Side chains at the interface of a minibinder and an ArpU family regulator

The starting design is a helical minibinder of 94 residues, modelled against an ArpU family transcriptional regulator from Ligilactobacillus.

Target sequence: METLDFLFDNKEVDEKQTIKNVKKFFDTKYNSLLALTNISTLKAVDYGNTKVNTSPNNSVETIRVRQLQAKEYLKAIHECINSLEPLKAKALTYRLIEHRKVTEIMEITSYEKTRIYDSINEACCEFASILKLATDINLISYKEQ

Starting binder sequence: GLGEYFERLDRADAAVEEIAVEFSRRPRLRELAERAEELLGRIRAYRPVMERAVARLRAGGTPEARRETAAVFREQIDRYERTYREILEAAARS

The two are predicted to dock like this:
Amino acid sequence: METLDFLFDNKEVDEKQTIKNVKKFFDTKYNSLLALTNISTLKAVDYGNTKVNTSPNNSVETIRVRQLQAKEYLKAIHECINSLEPLKAKALTYRLIEHRKVTEIMEITSYEKTRIYDSINEACCEFASILKLATDINLISYKEQ
Amino acid sequence: GLGEYFERLDRADAAVEEIAVEFSRRPRLRELAERAEELLGRIRAYRPVMERAVARLRAGGTPEARRETAAVFREQIDRYERTYREILEAAARS
């Protein structure tokens, strides 16, 4: 059975841990991606002006490459979010990107607290599945048993 | 394989766009036209996700990765088609 499981990837998703991974991703790496896209051209120019003609380190090109990569990741992330059911996309965005309080989300959407929490949790799991296909980012955890 | 899901998505796109336009001309169907436009947006956001997934499979996908990709595509497209049918059923009742 273990060999067959290996062949067909029959492990059960750990939804609670996957949700935690998605929340952590939006609190950490997503914000880092945003920051990379906002790096000032002045910092890139200053850094590149120190030793452009003699340096084996292409700092300006490295920063620009990282910015382009971050933009591509953000584009893919937003496409994944936008493909979700509207309430799921809104709930994820309001809660995990904009950091709005659940009470405010209830007012904006006119849904009850339980529906908002369920929508966030479902959005996290669906987002993780779609993101794994579209990018090299895998936020899915599996149960050990 | 995966080409069939792109064909289904394209058919859904065309079908949903048609009812979004058609229903928008009828005041009684305004809410359903809005639901159709919303569904259309989801479909169009998903197409580039599918394209990225196929590109990654071509770059080094395993048979397991292909099967997983197909299952996820099927599930999402089933959801879009189901929402389309629900919109049509609601329009028939109005």
């Amino acid at each position: 059975m273990e060999t067959l499981d290996f062949l067909f990837d029959n492990k059960e998703v750990d939804e609670k841990q996957t949700i935690k991974n998605v929340k952590k991703f939006f609190d950490t790496k997503y914000n880092s991606l945003l920051a990379l896209t906002n790096i000032s051209t002045l910092k890139a120019v200053d850094y590149g002006n120190t030793k452009v003609n003699t340096s084996p380190n292409n700092s300006v090109e490295t920063i620009r490459v990282r910015q382009l990569q971050a933009k591509e990741y953000l584009k893919a992330i937003h496409e994944c979010i936008n493909s979700l059911e509207p309430l799921k996309a809104k709930a994820l965005t309001y809660r995990l990107i904009e950091h709005r309080k659940v009470t405010e989300i209830m007012e904006i959407t006119s849904y009850e607290k339980t529906r908002i929490y369920d929508s966030i949790n479902e959005a996290c799991c669906e987002f993780a599945s779609i993101l794994k296909l579209a990018t090299d980012i895998n936020l899915i955890s599996y149960k050990e048993q | 394989g995966l080409g069939e899901y792109f064909e289904r998505l394209d058919r859904a796109d065309a079908a949903v766009e048609e009812i979004a336009v058609e229903f928008s001309r009828r005041p009684r169907l305004r809410e359903l036209a809005e639901r159709a436009e919303e569904l259309l947006g989801r479909i169009r956001a998903y197409r580039p996700v599918m394209e990225r997934a196929v590109a990654r499979l071509r770059a080094g996908g395993t048979p397991e990765a292909r099967r997983e990709t197909a299952a996820v595509f099927r599930e999402q497209i089933d959801r879009y088609e189901r929402t389309y049918r629900e919109i049509l059923e609601a329009a028939a009742r109005s």

The binder meets the target with its second and third helices. Along helix 2, binder residues E38, R42, A45, Y46, P48 and V49 follow the target from the loop at P86 back to the helix bearing E79. Binder R52 sits among charged residues on that helix, while A53 and R56 reach a second target segment, L133 to D136. From helix 3, binder T69, V72 and F73 gather around target L133, with E68, Q76, R79 and Y80 of the binder adding contacts on either side.

All the structures and effects described here come from computational prediction, and none has been measured. Each design makes a substitution in the binder and is compared with the reference, the best design up to that point.

1. R42->D is predicted to impair binding. In the starting design, this helix 2 arginine lies along target S83, L84, E85 and P86 and donates a hydrogen bond to the L84 backbone. Aspartate only grazes that stretch. It is probably too short to cover the loop, and its negative charge may be unwelcome near target E85.

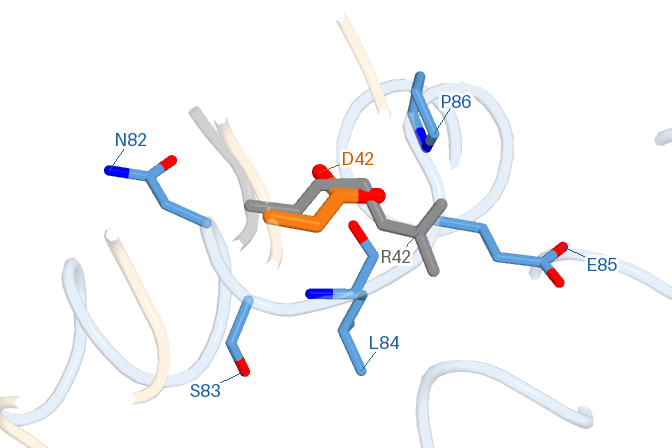
R42->D beside target N82 to P86, with the old side chain in gray, the new one in orange and target residues in blue. Dashes in these pictures mark polar contacts in a single prediction; the text follows the consensus of the predictions, so the two can differ.

2. With T69->L, the modelled interface deteriorates. Leucine on helix 3 touches target L133 just as threonine does, but other contacts disappear: binder F73 with target L133, binder Y46 with target I130, and binder R42 with target S83. The larger side chain may nudge the binder out of position, so a more hydrophobic residue is not automatically a better neighbor for a target leucine.

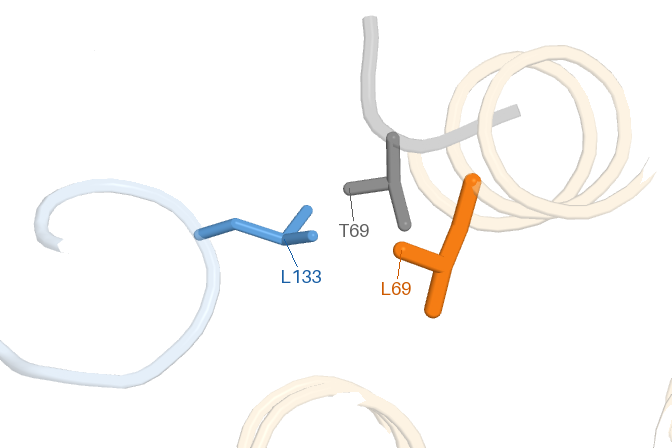
T69->L shown with target L133.

3. A53->F makes predicted binding much weaker. The alanine, on helix 2, rests its methyl group against target L133, whereas the phenylalanine variant cannot be placed on the target with confidence. A likely reading is that the two backbones come too close here to admit an aromatic ring.

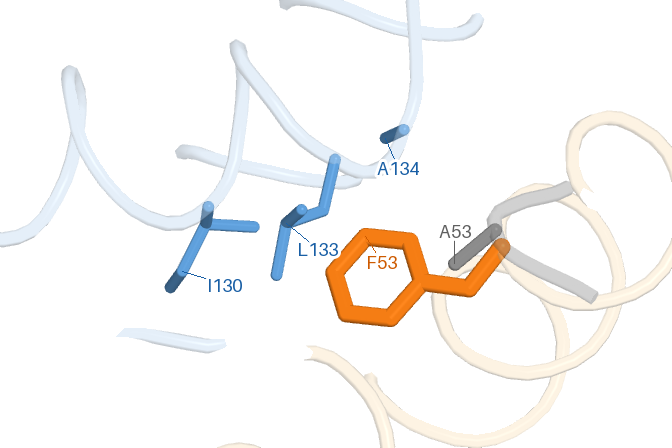
A53->F near target I130, L133 and A134.

4. R52->E is computed to be strongly unfavorable. The helix 2 arginine forms salt bridges with target E72 and E79 and touches target A76 and A134, although it also lies near the positive charge of target K75. With glutamate, no reliable binding arrangement emerges. Reversing the charge plausibly turns attraction to the target's glutamates into repulsion, outweighing any benefit from K75.

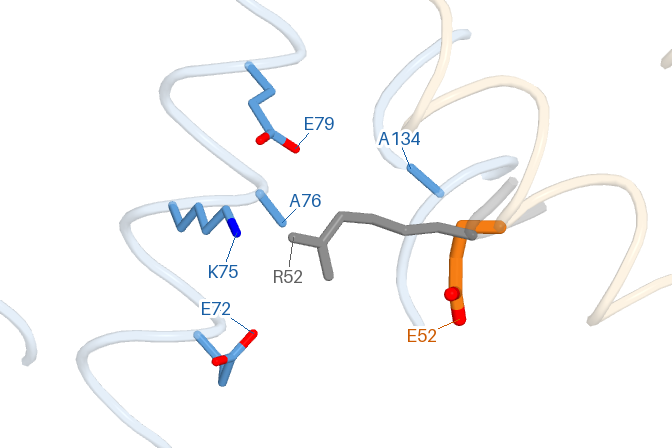
R52->E among target E72, K75, A76, E79 and A134.

5. R52->V leaves predicted affinity about the same, and the starting design remains the reference. Valine keeps only the contact with target A134. Nearby, binder A45 loses target S83, and binder V49 loses target C80 and I130. Removing a positive charge from beside target K75 may offset the missing salt bridges, but the contacts do not fully explain why so much is lost at so little cost.

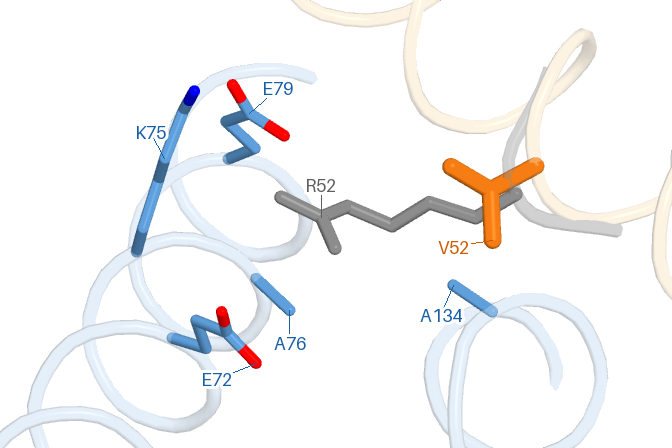
R52->V with target E72, K75, A76, E79 and A134.

6. R52->K is predicted to improve binding. Lysine retains the salt bridge to target E79 and the packing against target A76 and A134. It gives up the bridge to target E72, but it also avoids arginine's close approach to target K75. Its compact charged tip may suit this patch of mixed charges better than a broad guanidinium group does. This design becomes the reference, and K52 is carried forward.

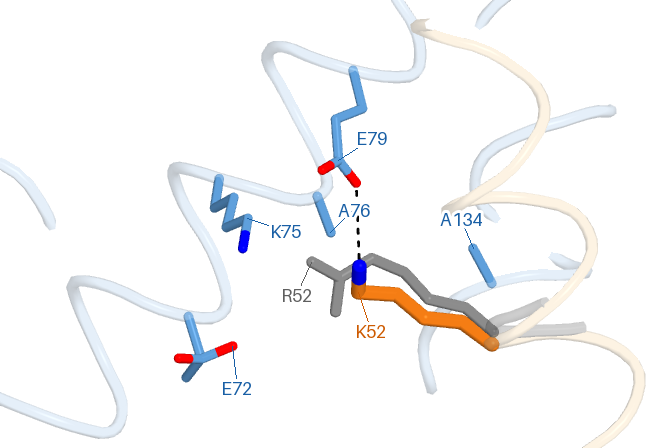
R52->K alongside target E72, K75, A76, E79 and A134.

7. Predicted affinity decreases sharply with V49->R. In the reference, this valine sits in the middle of the helix 2 contact face, against target E79 and C80. The arginine variant yields no dependable model of the complex. Although a nearby glutamate might seem to invite a positive charge, the space probably suits a small nonpolar group and cannot take a long side chain that needs solvation.

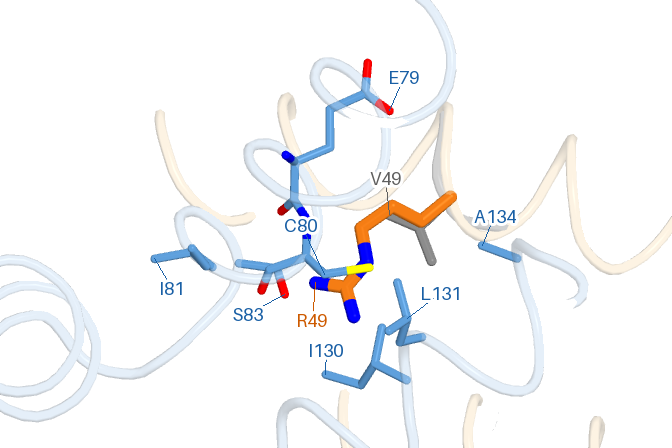
V49->R, laid onto the earlier design's pose, with target residues including E79, C80, I130 and A134.

8. After K52->N, predicted binding is weaker. Asparagine still touches target A134, but both the salt bridge to target E79 and the contact with target A76 are gone. A short, neutral amide appears unable to replace lysine, which offers a hydrocarbon stem for packing and a charge at the end of it.

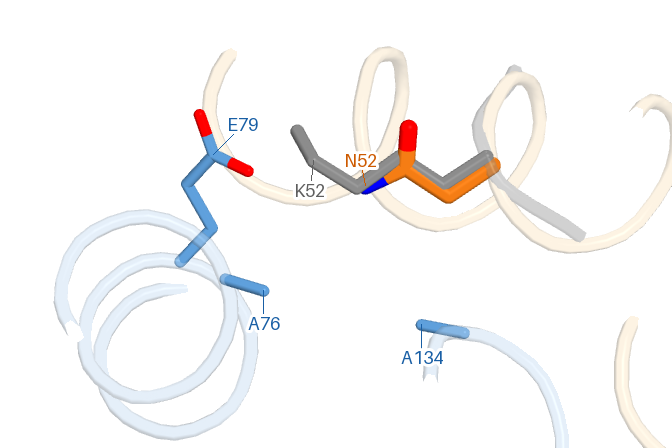
K52->N facing target A76, E79 and A134.

9. The modelled interface deteriorates markedly with K52->L. Like asparagine, leucine keeps target A134 and loses target A76 and E79, so its added hydrophobic surface finds no new partner. The missing salt bridge probably contributes, though the contacts do not show why leucine costs more than asparagine.

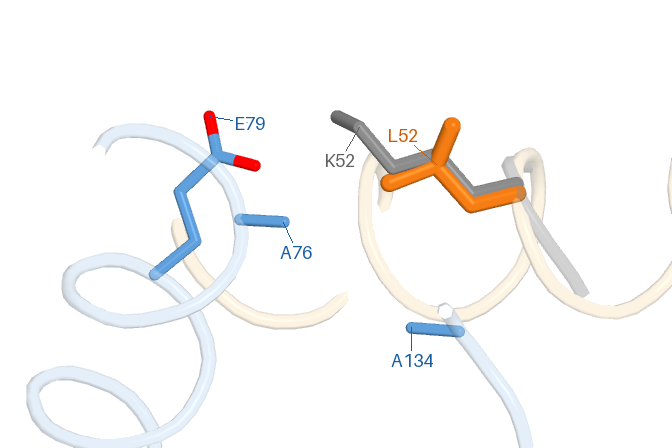
K52->L next to target A76, E79 and A134.

10. R79->Q has essentially no effect on predicted binding and is not carried forward. The binder's arginine, on helix 3, lies against target E126 and forms a salt bridge with it, while glutamine makes no consistent contact with the target. The ion pair seems dispensable. That is common for exposed salt bridges, where water competes effectively for both charges.

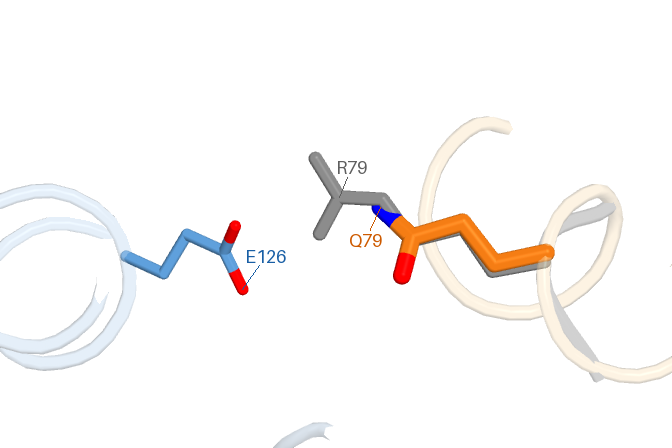
R79->Q shown with target E126.

11. R56->A is predicted to impair binding severely. Near the end of helix 2, the reference's arginine hydrogen bonds to the backbone of target L133 and T135 and lies against target A134 and T135. Alanine manages only a glancing contact with L133. Backbone carbonyls at the end of a helix often lack partners, and a long, positive hydrogen bond donor is probably well suited to those where this target helix turns into a loop.

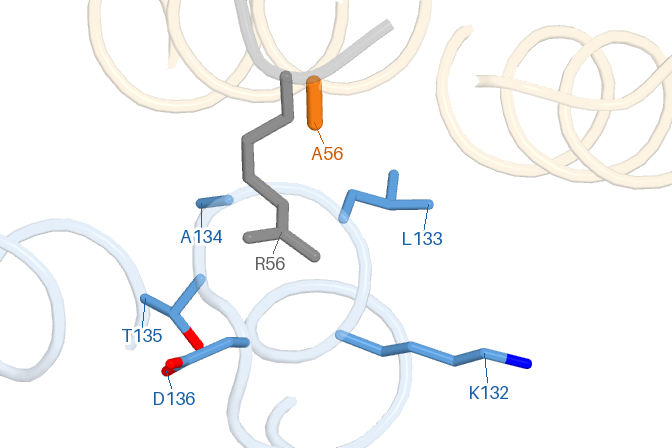
R56->A beside the target segment from K132 to D136.

12. With Y46->N, predicted affinity decreases greatly. The tyrosine on helix 2 spans target S83 and I130, linking the two target helices, whereas asparagine scarcely reaches S83 and misses I130. Binder R42 also loses its packing on target S83, and binder E68 gains a contact with target L133. The loss of the ring likely leaves a gap that this small rearrangement cannot make up for.

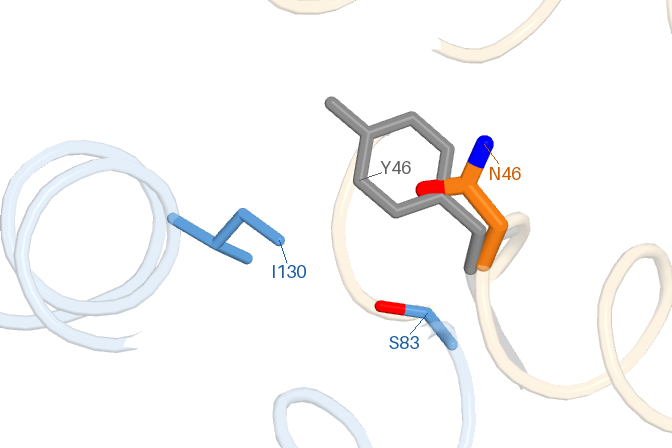
Y46->N with target S83 and I130.

13. A45->R is computed to be highly unfavorable. Alanine at this helix 2 position fits against target N82 and S83, and with arginine the binder's placement becomes uncertain. As at binder position 53, the small side chain may be what lets the helix lie close to the target, leaving little room for a long one.

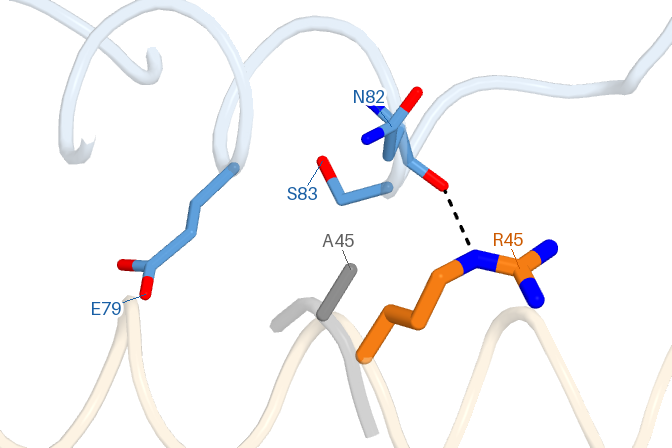
A45->R near target E79, N82 and S83.

14. Predicted binding is far weaker with Y46->T. Threonine only brushes target S83 and does not reach target I130. Binder R42 gains a hydrogen bond to the target S83 backbone but stops packing on S83 and P86, while target L133 gains binder E68 as a neighbor and loses binder T69. Both small polar replacements fare poorly, which suggests that tyrosine's size and reach matter more than simply having a hydroxyl group.

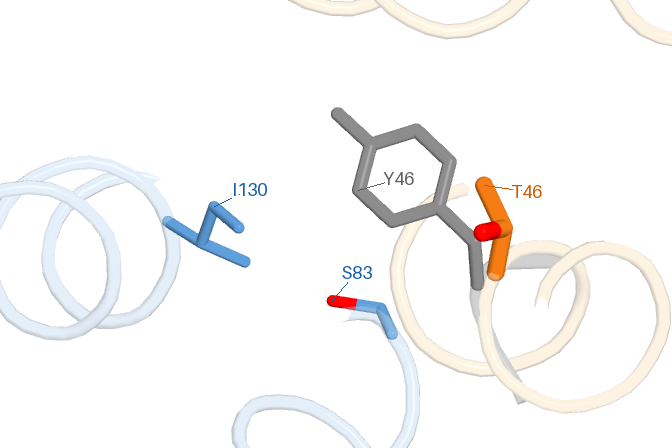
Y46->T alongside target S83 and I130.

15. K52->I causes a large decrease in predicted affinity. Isoleucine touches target A134 alone, without lysine's contact with target A76 or its salt bridge to target E79. This resembles the leucine result. Valine, however, has the same lone contact and roughly matches arginine, so the loss of charge is unlikely to be the whole explanation, and side chain shape may also count.

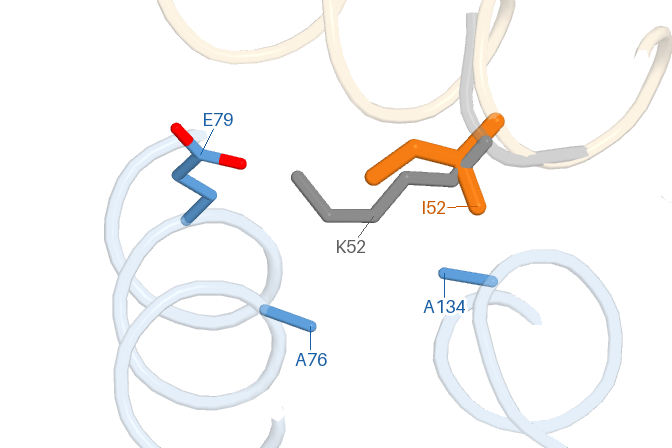
K52->I facing target A76, E79 and A134.

16. With K52->H, the modelled interface deteriorates substantially. Histidine keeps target A134 and forms a hydrogen bond to target E79, but it loses target A76. Reaching the glutamate is apparently not enough. A rigid, mostly neutral ring may be a poor substitute for a flexible chain that can pack and form an ion pair at once.

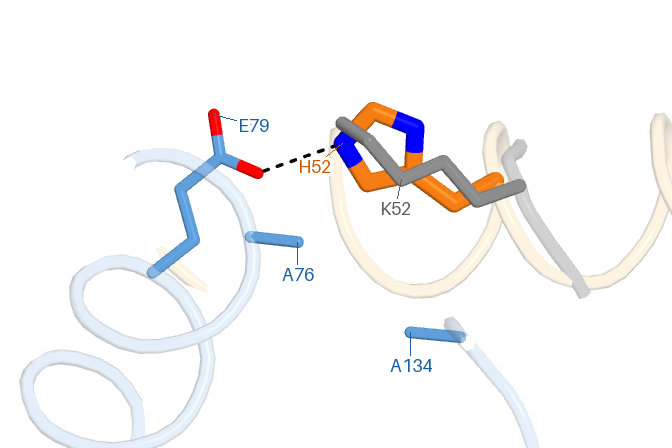
K52->H next to target A76, E79 and A134.

17. V72->I is computed to be roughly neutral, so the reference keeps its valine. Both side chains rest against target L133 from helix 3. They share a branched, nonpolar shape, and the extra carbon of isoleucine seems to be accommodated without adding a useful contact.

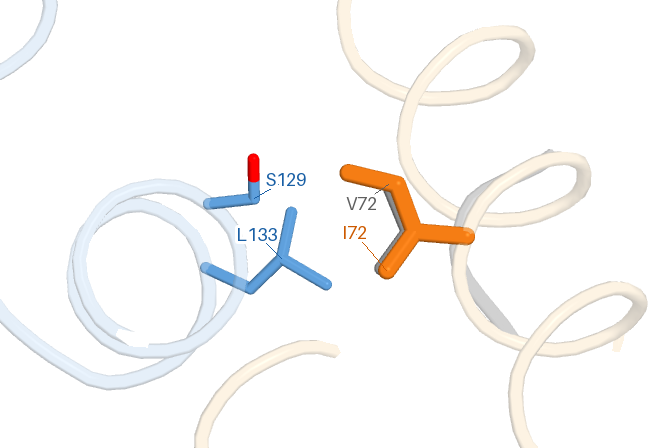
V72->I with target S129 and L133.

18. A53->K is predicted to impair binding greatly. The reference has alanine against target L133, but the lysine variant has no trustworthy bound position. A flexible, charged side chain thus fares much as the rigid, nonpolar phenylalanine does, pointing to size as the likely problem with both.

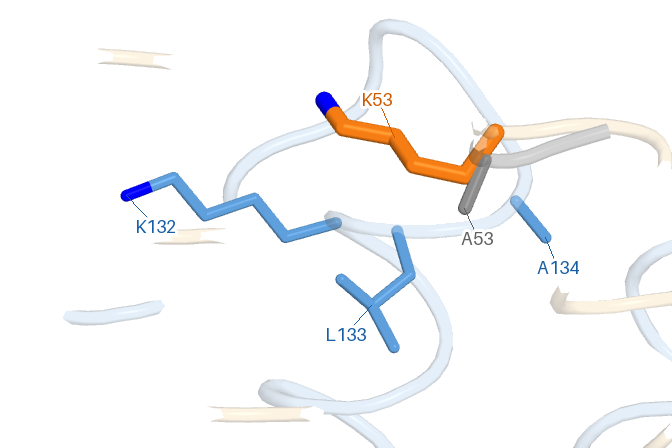
A53->K near target K132, L133 and A134.

19. With R42->Q, predicted affinity increases, and this design becomes the reference. Glutamine stays against target S83, L84 and P86, giving up arginine's contact with target E85 and its hydrogen bond to the L84 backbone. Meanwhile, binder R79 trades its salt bridge with target E126 for a hydrogen bond to the backbone of target S83. Unlike aspartate, glutamine is neutral and long enough to cover the loop. The gain may come from that fit, from the shift in binder R79, or from both.

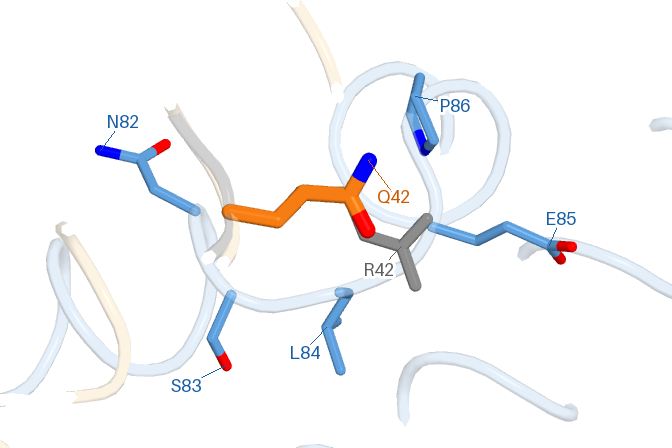
R42->Q beside target N82, S83, L84, E85 and P86.

The best design overall carries R42->Q + R52->K. Its predicted binding is far stronger than that of the starting design, and its interface is modelled with confidence.

Final binder sequence: GLGEYFERLDRADAAVEEIAVEFSRRPRLRELAERAEELLGQIRAYRPVMEKAVARLRAGGTPEARRETAAVFREQIDRYERTYREILEAAARS

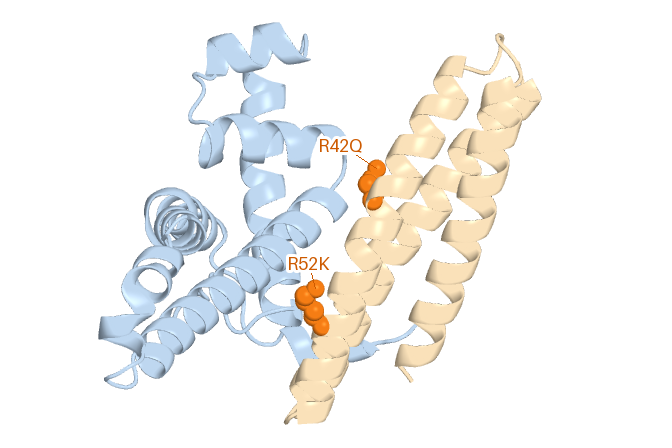
The final complex, with the target in pale blue, the binder in pale orange and the substituted side chains Q42 and K52 as orange spheres.

For this target, the predictions favor a binder whose helix 2 lies close against two segments, target E79 to P86 and I130 to T135. The close approach appears to depend on small side chains at binder positions 45, 49 and 53, here alanine, valine and alanine. Longer residues supply the reach: a large aromatic at binder 46 spans target S83 and I130, and an arginine at binder 56 meets the target backbone at L133 and T135. Among the residues tried, lysine is preferred at binder 52, where it pairs with target E79 while packing on A76 and A134. Glutamine is preferred at binder 42, along the target loop.

On helix 3, the predictions favor keeping binder T69 over leucine beside target L133, accept valine or isoleucine at binder 72, and place little value on the salt bridge to target E126. They argue against bulky or long charged residues at binder 45, 49 and 53, against shortening binder 46 or 56, against acidic residues at binder 42 or 52, and against exchanging the lysine at 52 for a neutral side chain.